# Designing a minibinder against an Hsp90 activator-like domain

## The starting interface

The target was an Activator of Hsp90 ATPase homologue 1/2-like C-terminal domain-containing protein, and the binder was a helical miniprotein of 69 residues.

Target sequence: MKRTDPPIIISTIINASQEAVWQAITDPDQMRAWYFEDIPDFKAEVGFETGFDVAVEDRVFPHKWRITEADPPCRITCEWRYENYAGCGYVTFELAGVEAKTRVHLINTITEDFPGDIPEFKRESCIGGWEYFIRQRLKGFLENPE

Starting binder: RRNAYRALQRIAKKGLSKDQLTFAMAQGGEEAEEEILDVAERRLEEGVSPKEIIRELFEIAREARRRRQ

A model of the two together, with the target as the first chain:
Amino acid sequence: MKRTDPPIIISTIINASQEAVWQAITDPDQMRAWYFEDIPDFKAEVGFETGFDVAVEDRVFPHKWRITEADPPCRITCEWRYENYAGCGYVTFELAGVEAKTRVHLINTITEDFPGDIPEFKRESCIGGWEYFIRQRLKGFLENPE
Amino acid sequence: RRNAYRALQRIAKKGLSKDQLTFAMAQGGEEAEEEILDVAERRLEEGVSPKEIIRELFEIAREARRRRQ
């Protein structure tokens, strides 16, 4: 992923209230259910930092997150780095109520180039990953509650 | 999906990492999700080591990604 790439934008409509969607993307217990289990803590507060590792075959991706914007229940932005890797991106969730449902925009902007030789950092891999997480995992979690 | 969530919980209790499974499914996309979960469960029942199973799941994910390109 390159700083000159256009933003990745993933959009969906979720059959849930805006507050329910906001809780799903900001409550660490819910994030562990639809996203990654190893997320240790999360607060939608500017300046909050957290991180967790994901091991993929012979690589470890040590996520480093810092919240840079938080406007509940509408918008949250996270600075996204990996420990010991070049690159920086910003991931924004924008929420808007549409009748009894919620429109979700995920926007991923690159501000520093990621290494070009790592498959997981390719634009196509990131697009595919966000499509899966937003359109399947998050949407499924909210539309099929226990 | 609800089925994916339940399958993940069941498989994780048998000794595979939820996060590695989740990453493999994200790499492979929707079309690979059912295959990844099915292979993981069958290979655990066969007594294959978690490390070897995870390698196989990422291979499935890479193949699914190649078919989309």

All structures and binding effects described here were computed, and none was measured.

The binder's helix 2 made most of the contacts. Its K18 and D19 met the target loop around E37, and Q20 hydrogen-bonded to the backbone of target A55. Binder F23 lay against a largely hydrophobic patch including target F36, V54 and V56, while binder T22, M25 and A26 rested on the target helix carrying Y132, F133 and R137. Helix 1 touched target A33 through Y5, helix 3 reached target Y132 and Q136, and helix 4 met target V56 and E57.

In each round, a script edited the binder, and the variant was compared with the current lead, the best design up to that point.

## Helix 2 and the target's aromatic residues

Round 1 tried R2E+T22Q+F58I, which the calculation strongly disfavored. No reliable pose emerged, and the starting design remained the lead. Binder T22 had hydrogen-bonded to target R137 beside F36 and F133, and binder F58 had covered target V56 and E57. A longer side chain at 22 or a smaller one at 58 may have spoiled the fit, whereas R2 had made no lasting contact.

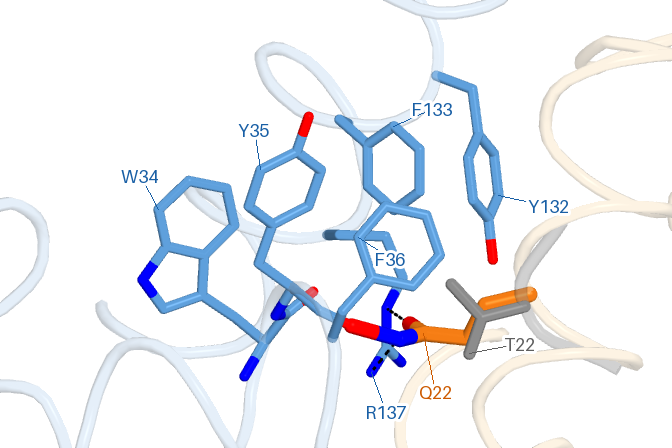
T22Q near target F36, Y132, F133 and R137, with the old side chain gray, the new one orange and target residues blue. Each close-up shows one of several predicted models, with close polar atoms joined by dashes; the text counts only contacts that most of the models share.

In round 2, L8M+F23H+E33Q was predicted to weaken binding and was dropped. Of the target residues that F23 had touched (F36, V54, V56, F61 and E120), histidine kept only V56. Its smaller, more polar ring probably suited this greasy patch less well. Binder M8 only grazed the target, and Q33 moved its hydrogen bond from target Y132 to Q136.

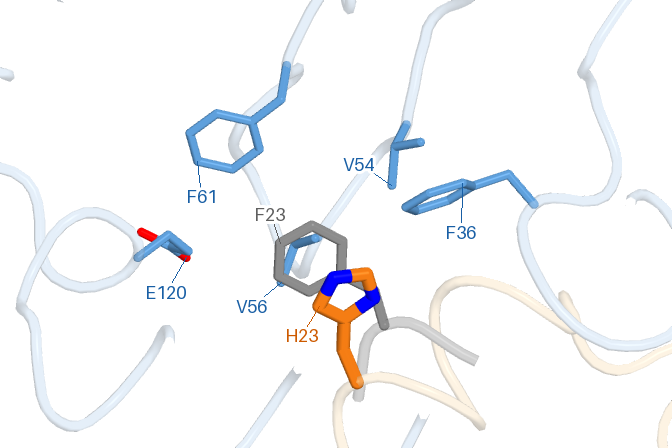
F23H with target F36, V54, V56, F61 and E120.

Round 3 brought N3P+A26I, and the calculation favored it, making it the current lead. Isoleucine kept alanine's contacts with target Y132 and F133 and added G129. Glycine leaves a hollow on a helix surface, which the larger side chain plausibly filled. Binder P3 made no steady contact, but Y5 moved from target A33 to G140 and F141, so a shift in helix 1 may also have contributed.

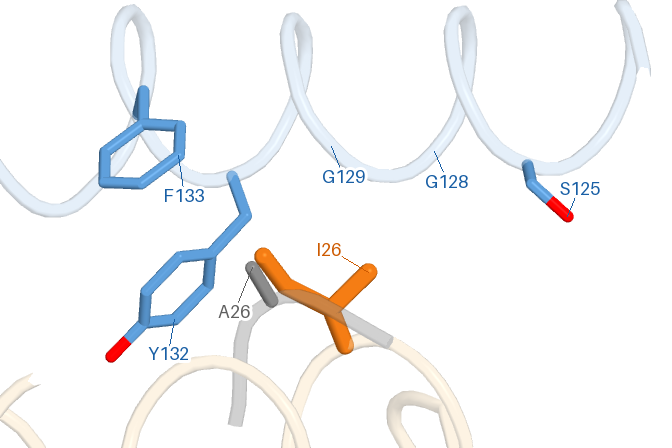
A26I with target G129, Y132 and F133.

A4I+F23M, in round 4, was disfavored by the calculation and set aside. Binder position 4 had no steady contact before or after. Methionine at 23 still touched target V56 and F133 but lost F36 and V54, suggesting that a flexible hydrophobic chain covered the patch less fully than a flat ring.

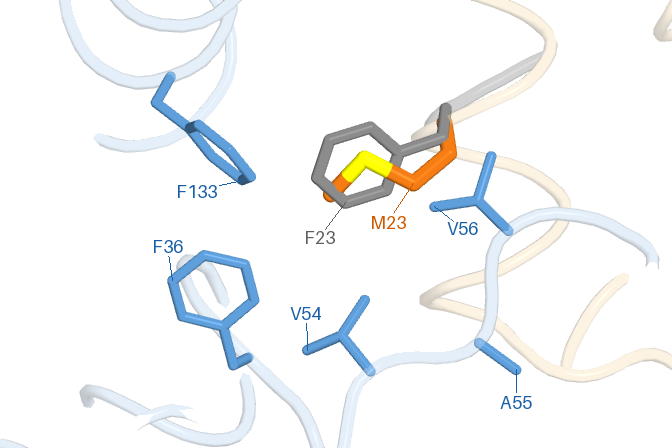
F23M with target F36, V54, V56 and F133.

## Helix 1 and the target's E37 loop

Round 5 tested Y5T+R55K. It was predicted to weaken binding, so the lead stayed. Tyrosine had rested on target G140 and F141, whereas threonine made no lasting contact and was probably too short to reach them. At binder position 55, only a glancing contact with target E57 was lost.

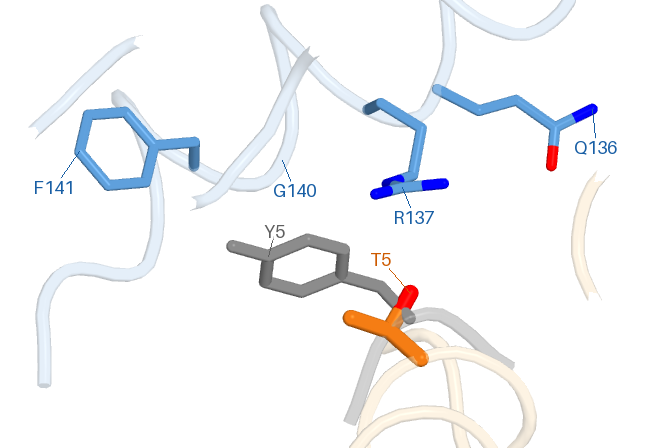
Y5T with target R137, G140 and F141.

The edits of round 6, K18E+D19Y+R62L, were heavily disfavored and discarded. The variant could not be placed with confidence. Binder K18 and D19 had both hydrogen-bonded to target E37, and binder R62 had formed a salt bridge with target E57. Putting an acid beside E37, adding bulk next door and removing that salt bridge could each have been costly.

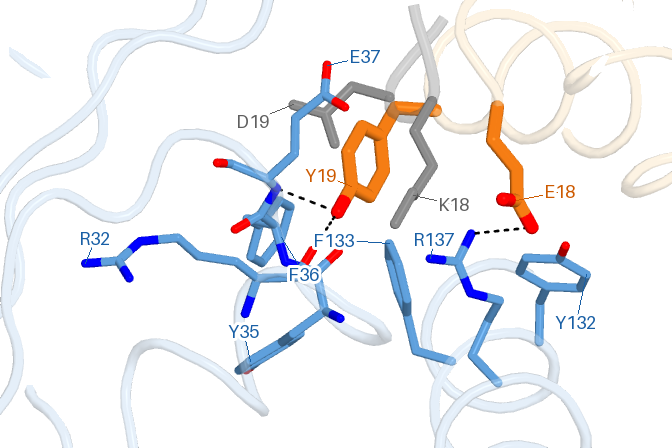
K18E and D19Y with target Y35, F36 and E37.

Round 7 combined A4I+K18I+T22N, which was predicted to strengthen binding and became the current lead. Asparagine kept threonine's hydrogen bond to target R137 and added one to Y132, as suits an amide that can both donate and accept. Binder I4 now leaned on target Q136. Binder I18 lost lysine's hydrogen bond to target A33 but kept its backbone bond to E37, which requires no particular side chain. The credit could not be divided among these edits.

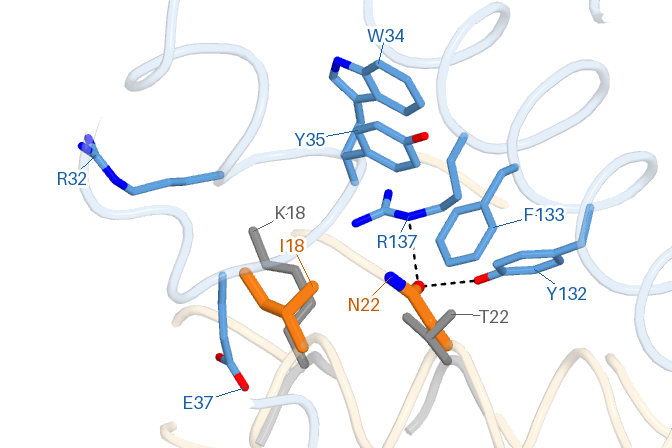
T22N and K18I with target E37, Y132, F133 and R137.

For round 8, the calculation strongly disfavored D19T+M25L, and the lead was unchanged. Threonine removed a negative charge near target E37 and D38 and hydrogen-bonded to E37, but gave up aspartate's backbone bonds and its contact with target V54. Leucine at 25 touched target Y132, as methionine had. These modest changes did not readily explain so large an effect.

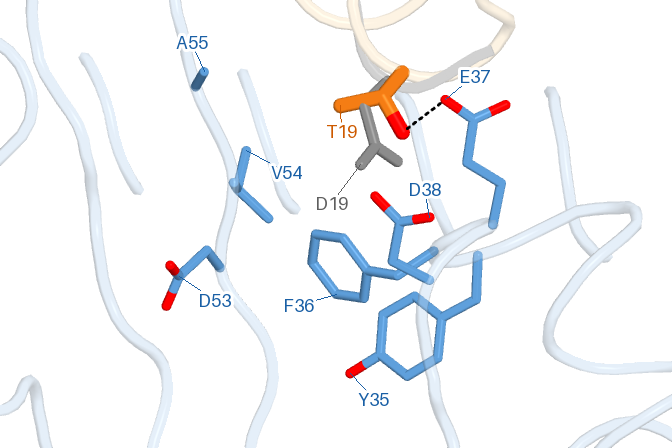
D19T with target E37, D38 and V54.

## The flanks of the site: target N144 and E57

Round 9 introduced R6Y+R62F, which was predicted to weaken binding and was not kept. Tyrosine preserved arginine's hydrogen bond to target N144 and also lay against it. Phenylalanine at 62 touched target E57 but could not pair with its charge, and binder Q20 lost its hydrogen bond to that residue's backbone. The loss probably arose on this side, despite a new salt bridge between binder R65 and target E120.

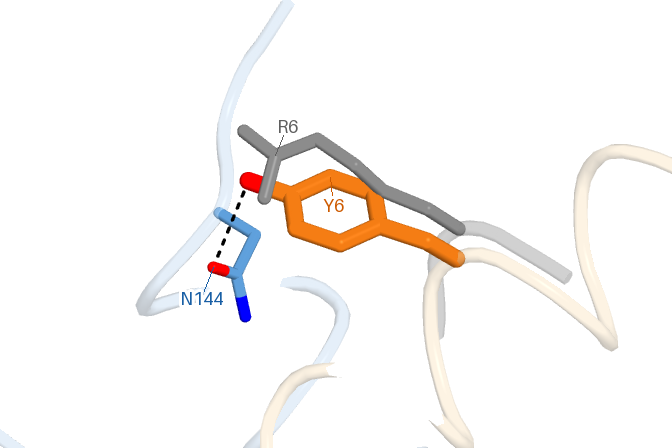
R6Y with target N144.

L8D+N22V followed in round 10 and was rejected, being sharply disfavored by the calculation. The binder shifted, pulling its Y5 away from target G140 and F141. Aspartate lost leucine's contact with target R137, despite their complementary charges. Valine still touched target Y132, but its side chain could not make asparagine's hydrogen bonds, which may have helped fix the pose.

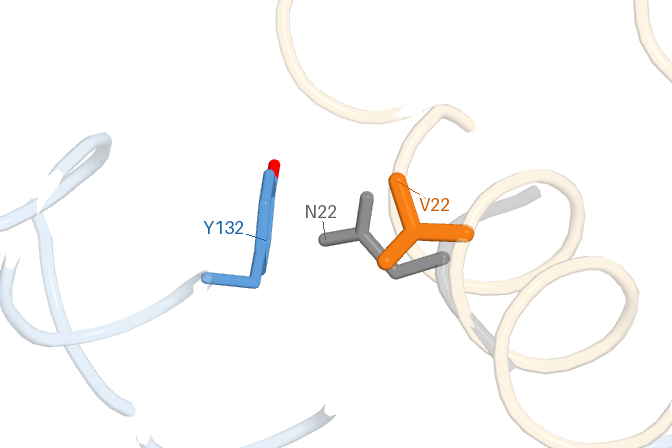
N22V with target Y132, the old binder laid onto the new pose.

In round 11, R2S+Q20M+I26A was predicted to weaken binding greatly and was dropped. It gave no dependable pose. Methionine could not reproduce the hydrogen bond from binder Q20 to the backbone of target E57, and alanine gave up the bulk that had reached target G129. Since the starting design had docked with A26, that reversal seemed an incomplete explanation.

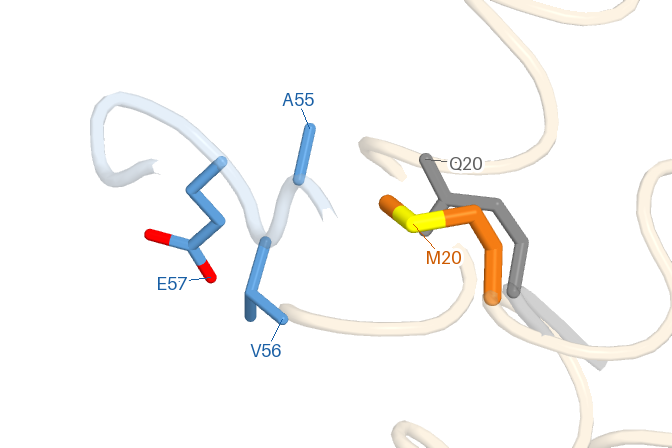
Q20M with target A55, V56 and E57.

Round 12 tested R6L+R10E+D19T. The calculation favored it, and it became the current lead. Leucine replaced a hydrogen bond to target N144 with close packing, binder P3 joined it there, and binder Q9 gained a hydrogen bond to target R137. Binder E10 made no steady contact. T19 bonded to target E37 through both backbone and side chain, without aspartate's like-charge repulsion. D19T had also appeared in round 8, so either M25L was the problem there or the effect of threonine depended on its companions.

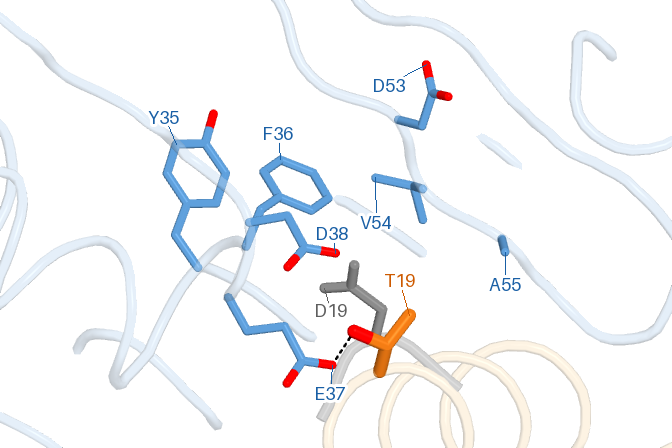
D19T with target F36, E37 and D38.

## Along the target's Y132 helix

Round 13, M25R+E33Q+F58P, was strongly disfavored by the calculation and left the lead in place. No convincing complex formed. Binder M25 had lain on target Y132 and F58 on target V56 and E57, while E33 had only brushed target Q136. Arginine brought charge to a nonpolar contact, and proline both removed a ring and probably disturbed helix 4.

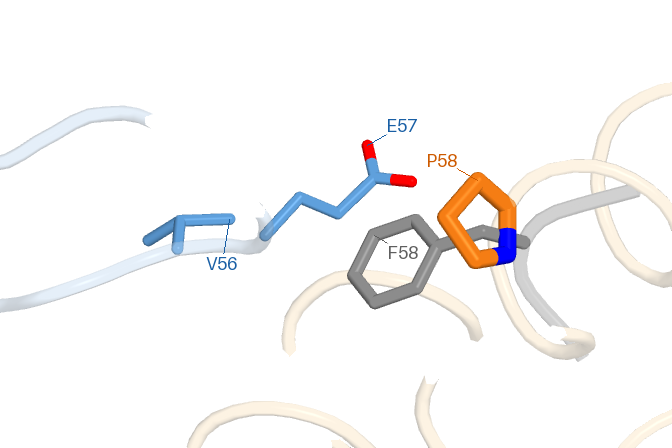
F58P with target V56 and E57, the variant laid onto the earlier design's pose.

With Y5P+N22Y+R62K in round 14, binding was predicted to be much weaker, and the variant was discarded. Its pose was uncertain. Proline removed the ring that had covered target R137, G140 and F141, and tyrosine may have been too bulky for asparagine's place beside target Y132 and R137. Lysine at 62 at least conserved the charge.

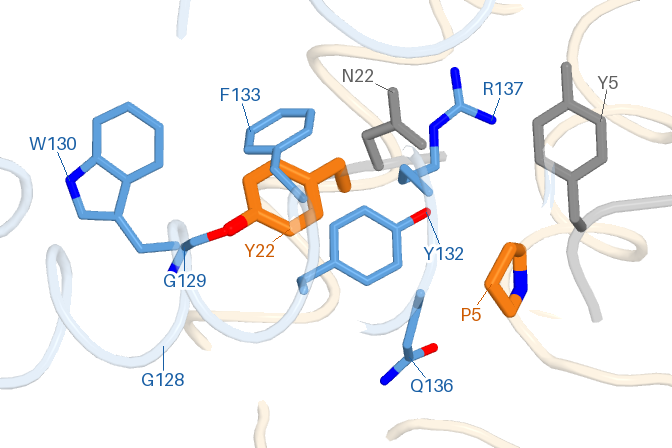
N22Y and Y5P with target Y132, F133, Q136 and R137.

Round 15 paired L6I+N22L, which the calculation heavily disfavored, so the lead stood. Leucine at 22 touched target Y132 and F133 but lost the hydrogen bonds to Y132 and R137. As it is close to asparagine in size, this pointed to a need for polarity. However, isoleucine at 6 also lost contact with target N144, and binder P3 and Q9 let go of their partners.

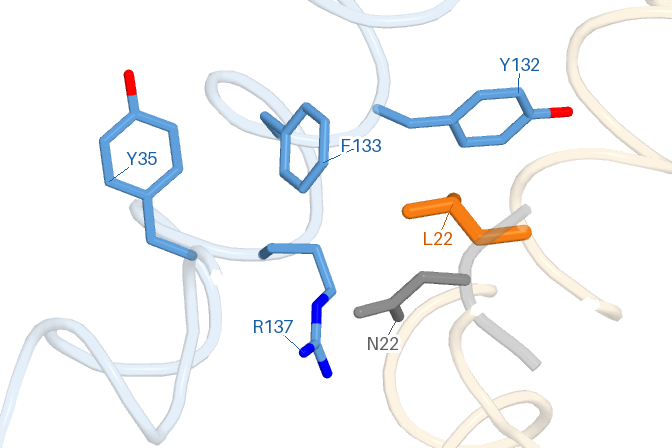
N22L with target Y132, F133 and R137.

Y5Q+F23S+E33Q, in round 16, was predicted to weaken binding severely and was set aside. There was no trustworthy pose. Polar side chains had replaced the binder's rings on target G140 and F141 and on the F36 patch, which probably removed much of the buried hydrophobic surface.

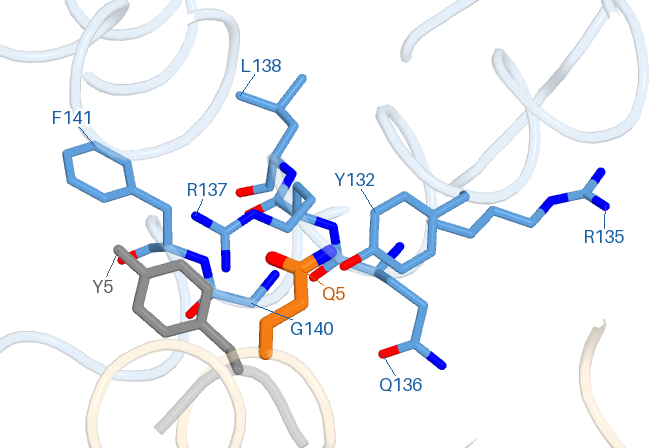
Y5Q with target R137, G140 and F141, the variant laid onto the earlier design's pose.

## The target's V54 strand and neighboring contacts

Round 17 tried P3Q+Q20I. The calculation strongly disfavored it, and it was not adopted. The binder found no reliable placement. Its P3 had rested on target N144, and its Q20 had hydrogen-bonded to the backbone of target A55 and E57. Isoleucine, like methionine earlier, could not satisfy those backbone groups, a plausible cause of the loss.

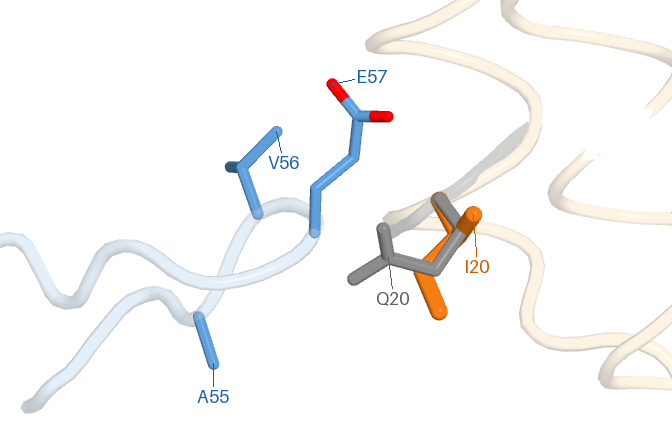
Q20I with target A55, V56 and E57.

In round 18, I4A+L6R+N22R was predicted to weaken binding substantially and was dropped. Docking was again unresolved. Alanine at 4 and arginine at 6 had both been present in earlier leads, so suspicion fell on N22R, which put a long, positive side chain where asparagine had bonded to target R137.

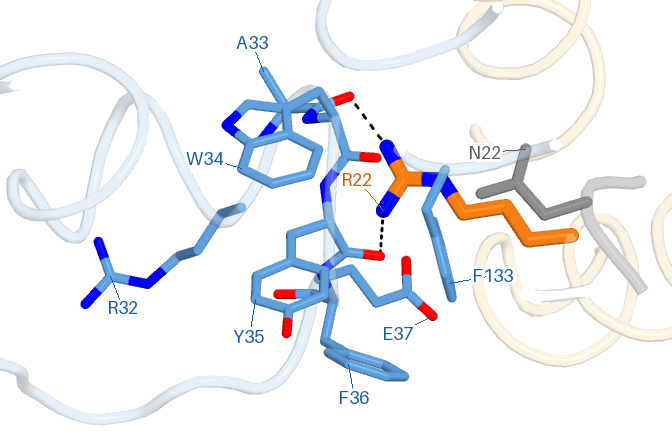
N22R with target Y35, F36, E37 and F133.

Round 19 examined I4L+T19Y+F23I, which was strongly disfavored by the calculation and not kept. Leucine at 4 still touched target Q136. Tyrosine at 19 left target E37 for V54 and A55, bonding to the A55 backbone and perhaps displacing binder Q20, which lost its hydrogen bonds. Isoleucine at 23 kept only target V56, losing F36, V54 and F133.

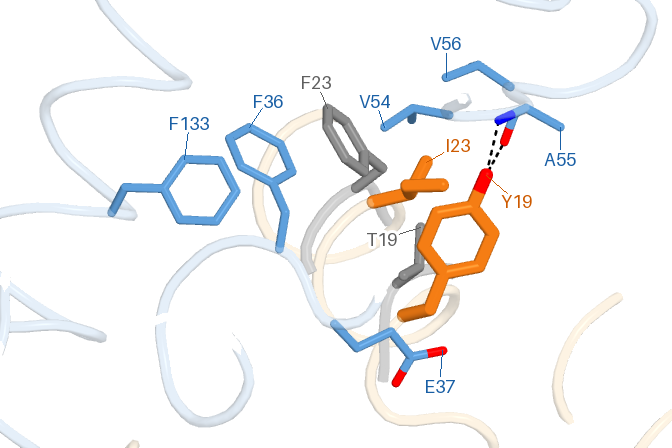
T19Y and F23I with target F36, E37, V54, A55 and V56.

## What the target wants from a binder

The best design was the lead from round 12, carrying N3P+A4I+R6L+R10E+K18I+D19T+T22N+A26I. It had a confidently modelled interface and was predicted to bind much more strongly than the start.

Final binder: RRPIYLALQEIAKKGLSITQLNFAMIQGGEEAEEEILDVAERRLEEGVSPKEIIRELFEIAREARRRRQ

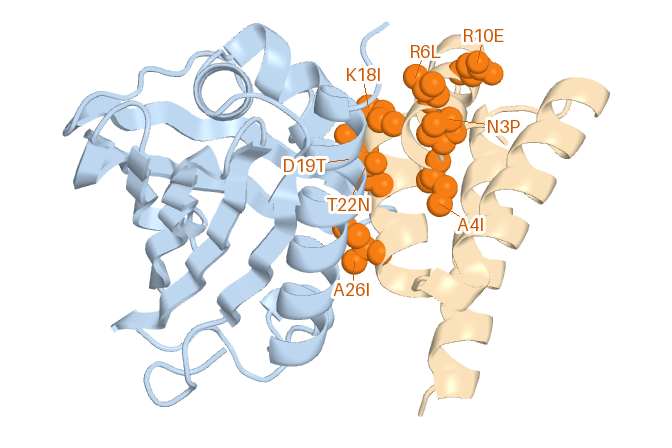
The final complex, with the target pale blue, the binder pale orange and side chains that differ from the start as orange spheres.

Because edits always came in groups, the preferences at single positions were inferred. On binder helix 2, the predictions favored phenylalanine at 23 over target F36, V54, V56 and F133, isoleucine at 26 against target G129, and methionine at 25 on target Y132. Among these they favored well-fitted polar groups: a short amide at 22 for target Y132 and R137, glutamine at 20 for the backbone of target A55 and E57, and a small hydrogen-bonding residue at 19 for target E37.

On the flanks, the predictions favored the binder's Y5 on target G140 and F141, with I4 on target Q136 and P3 and L6 on target N144. On helix 4 they favored keeping F58 over target V56 and R62 paired with target E57.

The changes to avoid, according to the calculation, were giving up the rings at binder positions 5, 23 and 58, placing nonpolar side chains at 20 or 22, and adding bulk at 19 or 22.